# A nanobody against a STAS/SEC14 domain, one substitution at a time

The target was a STAS/SEC14 domain-containing protein from Adhaeribacter, possibly only one domain of a longer chain. The binder was a nanobody, a single antibody domain that reaches its target mainly through three loops, CDR1, CDR2 and CDR3. Both chains are numbered sequentially from their first residue as shown, so the nanobody numbers don't follow an antibody scheme.

Target sequence: MIPLELTCQNEFVRVETNFDYNYVKITWLQPPSSEIYKRESLAFTHFAIKNNLNNILIDVRERSSLKTIDQDWLVYELFPLFKNRSIRFAYLISIDDFNIMDTYKIHDYILTNPEYNKHVAGMIFLDEAEAQNWLLEIGLYL

Starting nanobody: QVQLVETGGGLVQPGGSLRLSCTASGFTFSSYLMTWYRQAPGKQRELVAVISSSGSKTNYTDSVRGRFTISRDNTKNMVYLQMNSLKPEDTAVYYCNVNFTSSWGQGTQVTVSS

In silico complex, binder last:
Amino acid sequence: MIPLELTCQNEFVRVETNFDYNYVKITWLQPPSSEIYKRESLAFTHFAIKNNLNNILIDVRERSSLKTIDQDWLVYELFPLFKNRSIRFAYLISIDDFNIMDTYKIHDYILTNPEYNKHVAGMIFLDEAEAQNWLLEIGLYL
Amino acid sequence: QVQLVETGGGLVQPGGSLRLSCTASGFTFSSYLMTWYRQAPGKQRELVAVISSSGSKTNYTDSVRGRFTISRDNTKNMVYLQMNSLKPEDTAVYYCNVNFTSSWGQGTQVTVSS
Repeated sequence: MIPLELTCQNEFVRVETNFDYNYVKITWLQPPSSEIYKRESLAFTHFAIKNNLNNILIDVRERSSLKTIDQDWLVYELFPLFKNRSIRFAYLISIDDFNIMDTYKIHDYILTNPEYNKHVAGMIFLDEAEAQNWLLEIGLYL
Repeated sequence: QVQLVETGGGLVQPGGSLRLSCTASGFTFSSYLMTWYRQAPGKQRELVAVISSSGSKTNYTDSVRGRFTISRDNTKNMVYLQMNSLKPEDTAVYYCNVNFTSSWGQGTQVTVSS
């Protein structure tokens, strides 16, 4: 596991960065309202883009499933901000949450959308060390 | 290319057992979680069980908990579903899947009937 520096934290998210590896981790600390989800997701996305942080870990183990309206916003409003950028993102999910369909829906959208699938790679993990290794291309993966 | 081949289905009486196997190729098997899904006639495909990449963590849908056991052998690129105490409502085509992707095999039919 590479060392991480705290970039910011509030009651909803913790953001940690390693600029030497262009690596950023956002950890959701509790379930957000839709307003807070949009606010924090936009702030994180702009930070990642501005600093060319192309290896993105999204820890949603403590975030509840997204409402349908927030899933649609993520797919149709947030992800287009990465247009024409080469990024790798990993979702870190809890095995205890069988309501993981929002993560599967987002993953499937990215992998099948020609606008993104040439430049964006996405994957789902239950273990942080495995997610980090995949993001940093350590070993052989899909 | 991802390839998933399910075997081990068949016709069995209620209370019987079957062991399903899934052979995986075209990817680094040991790096990904694996799942079993099933699809009964006229129903949507449903998640049955999940196993972490190392095999250290598992989970099951409530209707099979305590009766079904998911396992894997990372040296053989195999995932298994041991199905005990089978009931007629377990009748379905069973599919394995890698990391919640849209890559599917042909599945294997399980029929529980007297």

Everything here, structures and outcomes alike, came out of a computer model; nothing was measured at the bench.

## The site and the starting nanobody

The modelled site was largely greasy. On the target, I95, F98 and I100 formed one nonpolar area, the strand residues M123 and I124 ran through the middle with L126 just beyond, and Y141 and L142 sat at the chain's tail. E130, on a helix, supplied a negative charge.

The starting nanobody divided the work among its loops. In CDR1, F27 and Y32 lay against target L142, and L33 touched L126. In CDR2, V50, K57 and N59 met I95, while S53 hydrogen-bonded to E130. In CDR3, N99 and F100 covered the middle of the site. L47, from the framework, reached F98.

Each design carried one substitution and was compared with the reference, the best design up to that point. A substitution became part of the reference only if the model predicted better binding.

## S52R

Given S52R, the variant was expected to fall short of the reference in binding the target. S52 sits in CDR2, where its small side chain only grazed target I95 and L126. The model could not place the arginine with any confidence. A likely reason is that a long, charged side chain suits this nonpolar neighborhood poorly. Serine stayed at 52, and the reference was still the starting nanobody.

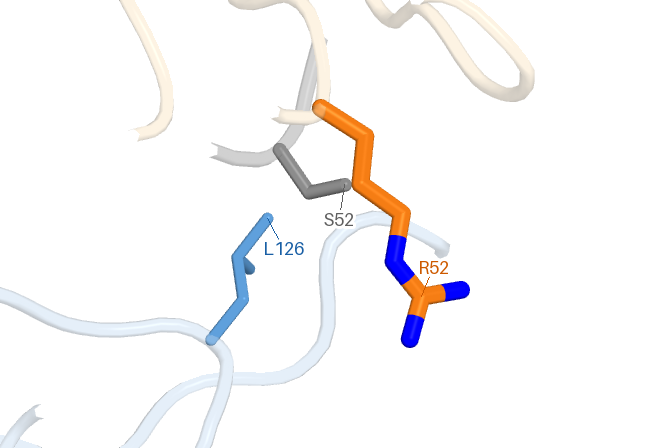
S52R in close-up, with target residue L126; the old side chain is gray, the new one orange and the target blue. Dashes in these pictures mark polar contacts in a single prediction; the text goes by what most predictions agree on, which may be fewer bonds.

## N99P

Variant N99P -> predicted affinity gain. In CDR3, N99 had touched target M123, and its side chain had hydrogen-bonded to the backbone of I124. Proline gave up both and settled against I100 instead. Around it, binder Y32 picked up W134, L33 picked up I124 and V98 picked up M123, although Y32 lost its hydrogen bond to the backbone of L142 and F100 lost I100. My inference is that a nonpolar side chain fits this greasy stretch better than a polar one, even at the price of a hydrogen bond. P99 went into the reference.

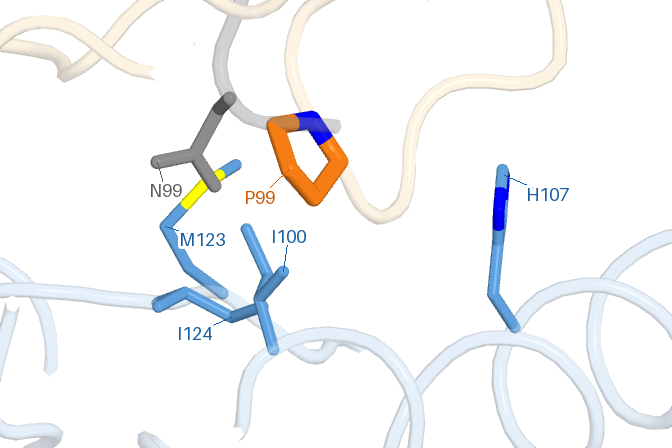
N99P in close-up, with target residues I100, H107, M123 and I124.

## S102G

As a result of S102G, predicted affinity held, about level with the reference. S102, late in CDR3, had rested against target L111. Glycine has no side chain to do that, but in the model its backbone formed a hydrogen bond to H107. One modest contact seems to have stood in for another. With no predicted gain, S102 stayed.

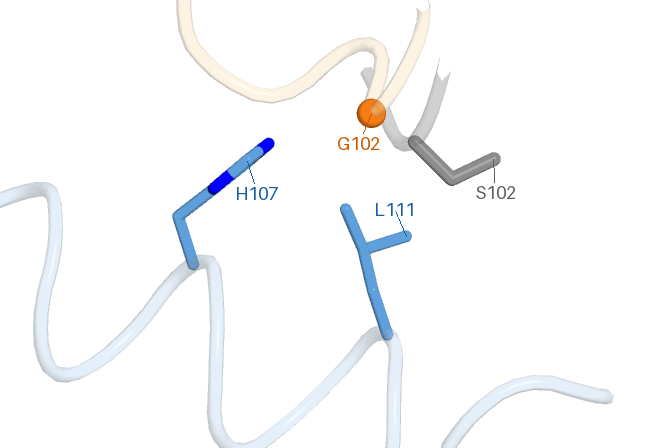
S102G in close-up, with target residues H107 and L111.

## N59F

On the matter of N59F, binding suffered badly in the model. N59, in CDR2, had a double role: its side chain hydrogen-bonded to the backbone of target I95 and also lay against I95 and F98. Phenylalanine is nonpolar and might look at home beside those two residues, yet the model found no reliable position for it. The probable cost is the hydrogen bond, which a phenylalanine side chain cannot make. N59 was kept.

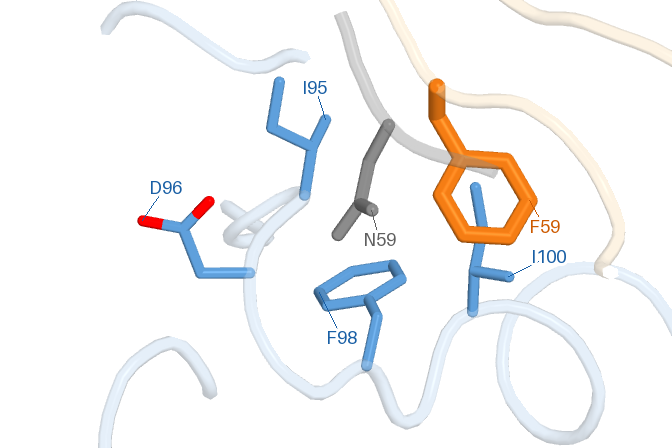
N59F in close-up, with target residues I95, D96, F98 and I100.

## T28L

Change: T28L. Predicted effect on the binder's hold on the target: tighter. T28, in CDR1, had bonded to target Y141 twice over, backbone to backbone and from its side chain to the backbone. Leucine dropped both bonds, but it paired backbone to backbone with L140 and rested its side chain there too. Nearby, binder V2 and V98 now touched L142, and Y32 regained its hydrogen bond to the backbone of L142. N59 lost its contact with I95. The likely reason is that a nonpolar side chain suits the nonpolar residues at the target's tail. L28 joined P99 in the reference.

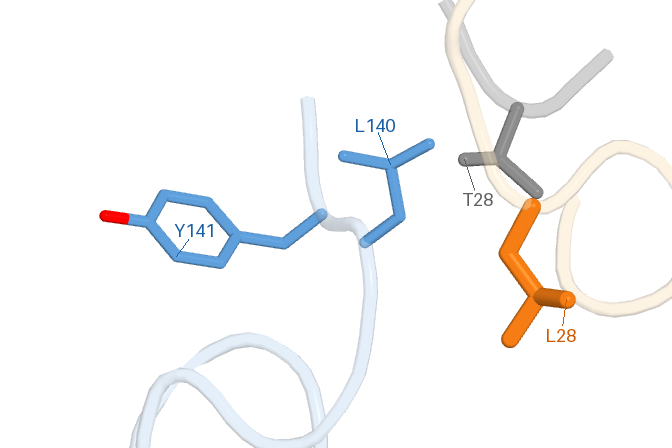
T28L in close-up, with target residues L140 and Y141.

## F100G

Tried F100G; binding to the target dropped, per model. By now F100, in CDR3, was deeply engaged: its ring met target Y91, Y104, H107, G122, M123 and I124, and its backbone hydrogen-bonded to H107. Glycine left only faint touches on H107, L111, G122 and M123. The backbone bond between binder L28 and target L140 also disappeared, as did the contact between P99 and M101. The simplest inference is that removing a large aromatic side chain left a space nothing else filled. F100 stayed.

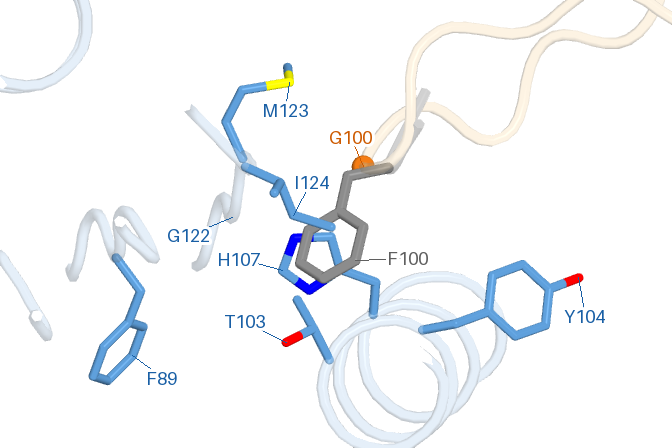
F100G in close-up, with target residues F89, T103, Y104, H107, G122, M123 and I124.

## L33P

Given L33P, the variant was expected to fall far short of the reference in binding the target. L33, in CDR1, had lain along target I124, F125 and L126. Proline is nonpolar too, but the model had no confidence in where it sat. Proline is smaller and more rigid than leucine, so it probably could not cover the same surface. The reference kept L33.

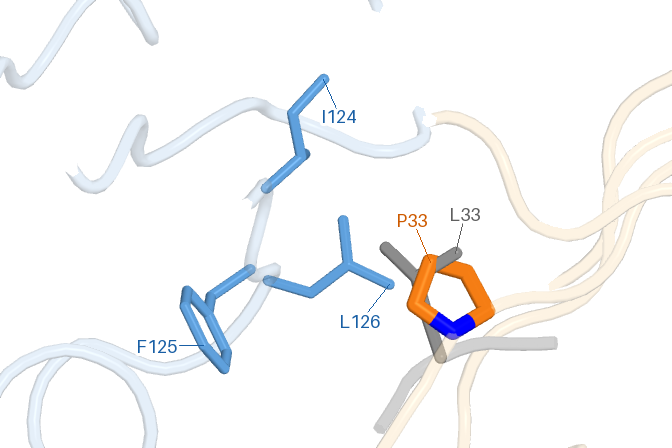
L33P in close-up, with target residues I124, F125 and L126.

## S102G again

Variant S102G -> predicted affinity parity, this time against a reference carrying P99 and L28. S102 now just brushed target L111, and glycine just brushed T112. Binder F100 gained a backbone hydrogen bond to D108 and a contact with L111, while the L28 bond to L140 and the contact between V98 and L142 were lost. Those changes may roughly cancel. In either setting, the side chain at 102 appeared to matter little. Serine was retained.

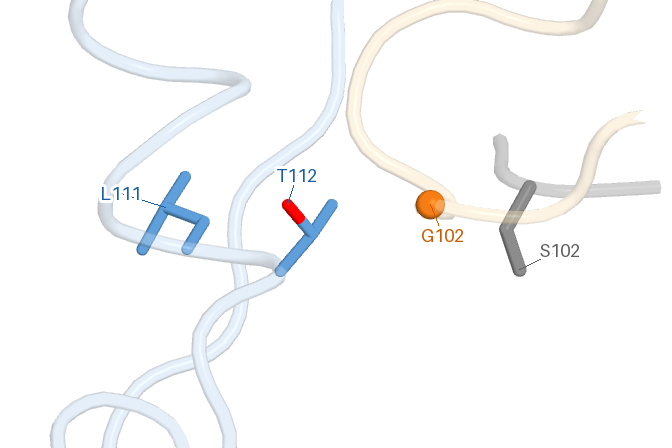
S102G in close-up, with target residues L111 and T112.

## S53R

As a result of S53R, predicted affinity decreased sharply. S53, in CDR2, had hydrogen-bonded to target E130. Arginine is positive and glutamate negative, so charge alone would have suggested an attraction. The model nevertheless gave arginine no dependable position, and the serine's bond was gone. Size is the likelier problem, since arginine is much longer than serine, though the contacts cannot prove it. S53 remained.

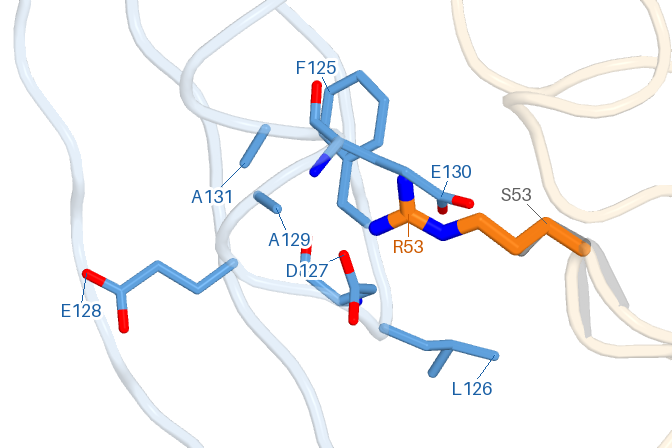
S53R in close-up, the variant laid onto the earlier design's pose, with target residues F125, L126, D127, E128, A129, E130 and A131.

## Y32L

On the matter of Y32L, binding suffered in the model. Y32, in CDR1, touched target M123, F125, W134 and L142, and its side chain hydrogen-bonded to the backbone of L142. Leucine held on to M123 and F125 only. Binder V2 and F27 also came away from L142, and L28 lost its bond to L140. Leucine is nonpolar enough for the site, but it has neither tyrosine's ring nor its hydroxyl, which probably accounts for the loss. Y32 stayed in place.

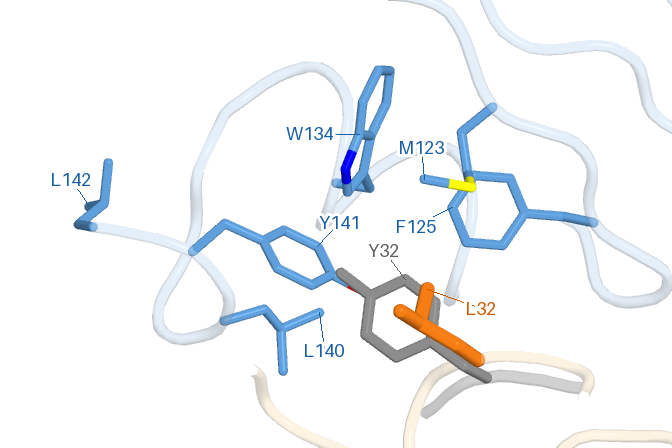
Y32L in close-up, with target residues M123, F125, W134, L140, Y141 and L142.

## F100Y

Change: F100Y. Predicted effect on the binder's hold on the target: much looser. This substitution adds a single hydroxyl to the ring. Tyrosine kept target H107, M123 and I124 but lost Y91, Y104 and G122, along with the backbone bond to H107. Binder Y32 gained a hydrogen bond to W134 and N59 regained I95, while V2 and F27 lost L142 and L28 lost its bond to L140. A polar hydroxyl in a mostly nonpolar pocket is a plausible culprit. It would also fit with tyrosine faring worse here than glycine, which leaves a gap but brings in nothing polar. Phenylalanine held its position.

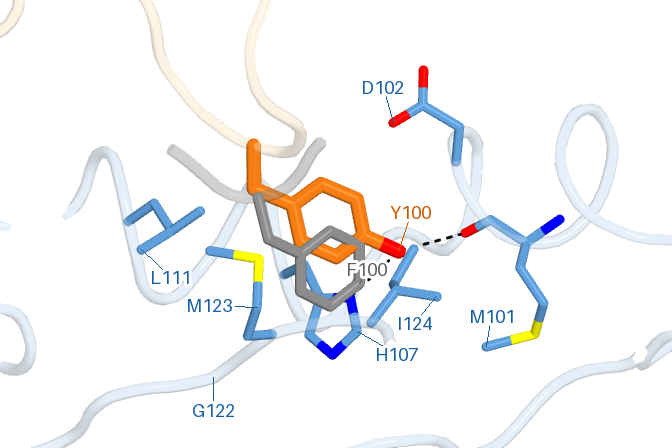
F100Y in close-up, with target residues M101, D102, H107, L111, G122, M123 and I124.

## S31T

Tried S31T; binding to the target dropped, per model. S31, in CDR1, had only light contact with target F125 and E130, and threonine had the same. What changed lay elsewhere: L28 lost its backbone bond to L140, and P99 lost M101. Those losses go along with the weaker prediction, but the contacts don't show why one extra methyl group would cause them. S31 was left as it was.

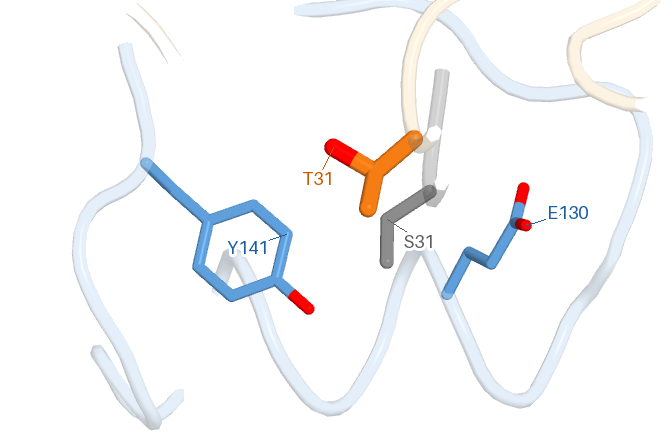
S31T in close-up, with target residues E130 and Y141.

## S56D

Given S56D, the variant was expected to surpass the reference in binding the target. Position 56 is in CDR2, and neither the serine nor the aspartate had a steady contact with the target. The only recorded change was a loss, that of P99 against M101. The contacts therefore don't explain this gain, and it is best left as an open question. D56 entered the reference beside L28 and P99.

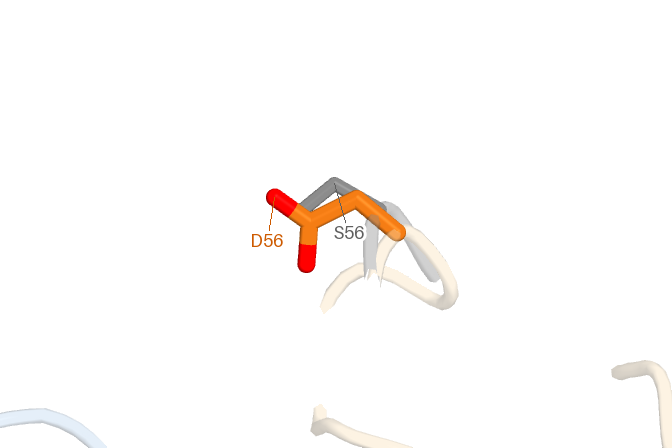
S56D in close-up; no target residue is close enough to be drawn.

## Y32I

Variant Y32I -> predicted affinity loss, and a large one. Isoleucine kept only target M123, giving up F125, W134, L142 and the hydrogen bond to the backbone of L142. Binder V2 and T101 lost L142 as well. As with leucine, a nonpolar side chain without the ring and hydroxyl seems unable to do tyrosine's job. Y32 was retained.

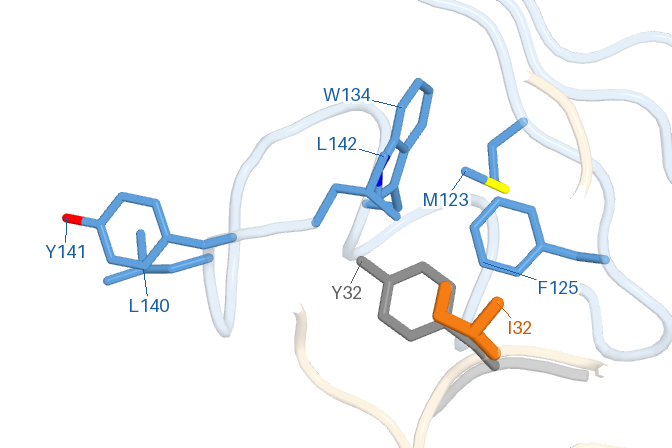
Y32I in close-up, with target residues M123, F125, W134, L140, Y141 and L142.

## T101S

As a result of T101S, predicted affinity decreased. T101, in CDR3, hydrogen-bonded through its backbone to target H107 and rested its side chain against L142. Serine kept the backbone bond but lost L142, and binder V2 lost L142 too. Serine is threonine without a methyl group, so the missing nonpolar contact is the natural suspect. T101 stayed.

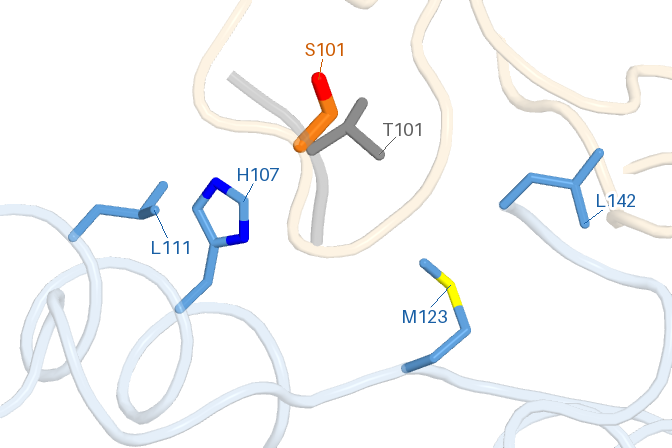
T101S in close-up, with target residues H107, L111, M123 and L142.

## The design that came out ahead

The best design overall was the starting nanobody with T28L + S56D + N99P. It was predicted to bind far better than the start, and its modelled interface carried moderate confidence.

Final nanobody: QVQLVETGGGLVQPGGSLRLSCTASGFLFSSYLMTWYRQAPGKQRELVAVISSSGDKTNYTDSVRGRFTISRDNTKNMVYLQMNSLKPEDTAVYYCNVPFTSSWGQGTQVTVSS

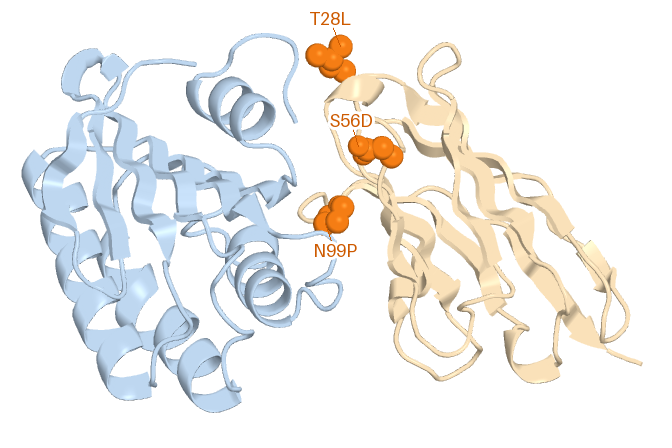
The whole final complex, with the target pale blue, the binder pale orange, and the side chains that differ from the start shown as orange spheres.

## What this target wants from a binder

The predictions favor a mostly nonpolar face with a few well-placed hydrogen bonds. At the center, binder position 100 wants phenylalanine: glycine was too small, and tyrosine, with its added hydroxyl, did worse still. Next to it, proline at 99 was favored over asparagine, near target I100 and I124. Threonine at 101 was favored over serine, probably for its touch on L142.

In CDR1, position 32 wants tyrosine, whose ring and hydroxyl both found partners; leucine and isoleucine did not replace it. Leucine was favored at 33 over proline, and at 28 over threonine, close to the target's tail.

In CDR2, the predictions favor small or polar side chains that keep their hydrogen bonds: asparagine at 59 to the backbone of I95, and serine at 53 to E130. Arginine was disfavored at both 52 and 53, so long, charged side chains look risky on that stretch, even with E130 nearby.

Some positions teach less. Serine and glycine were interchangeable at 102. Serine was favored over threonine at 31, and aspartate over serine at 56, but the contacts explain neither. The things to avoid, then, are gaps or stray hydroxyls at 100, loss of the aromatic ring at 32, and bulk where a small polar residue already has its hydrogen bond.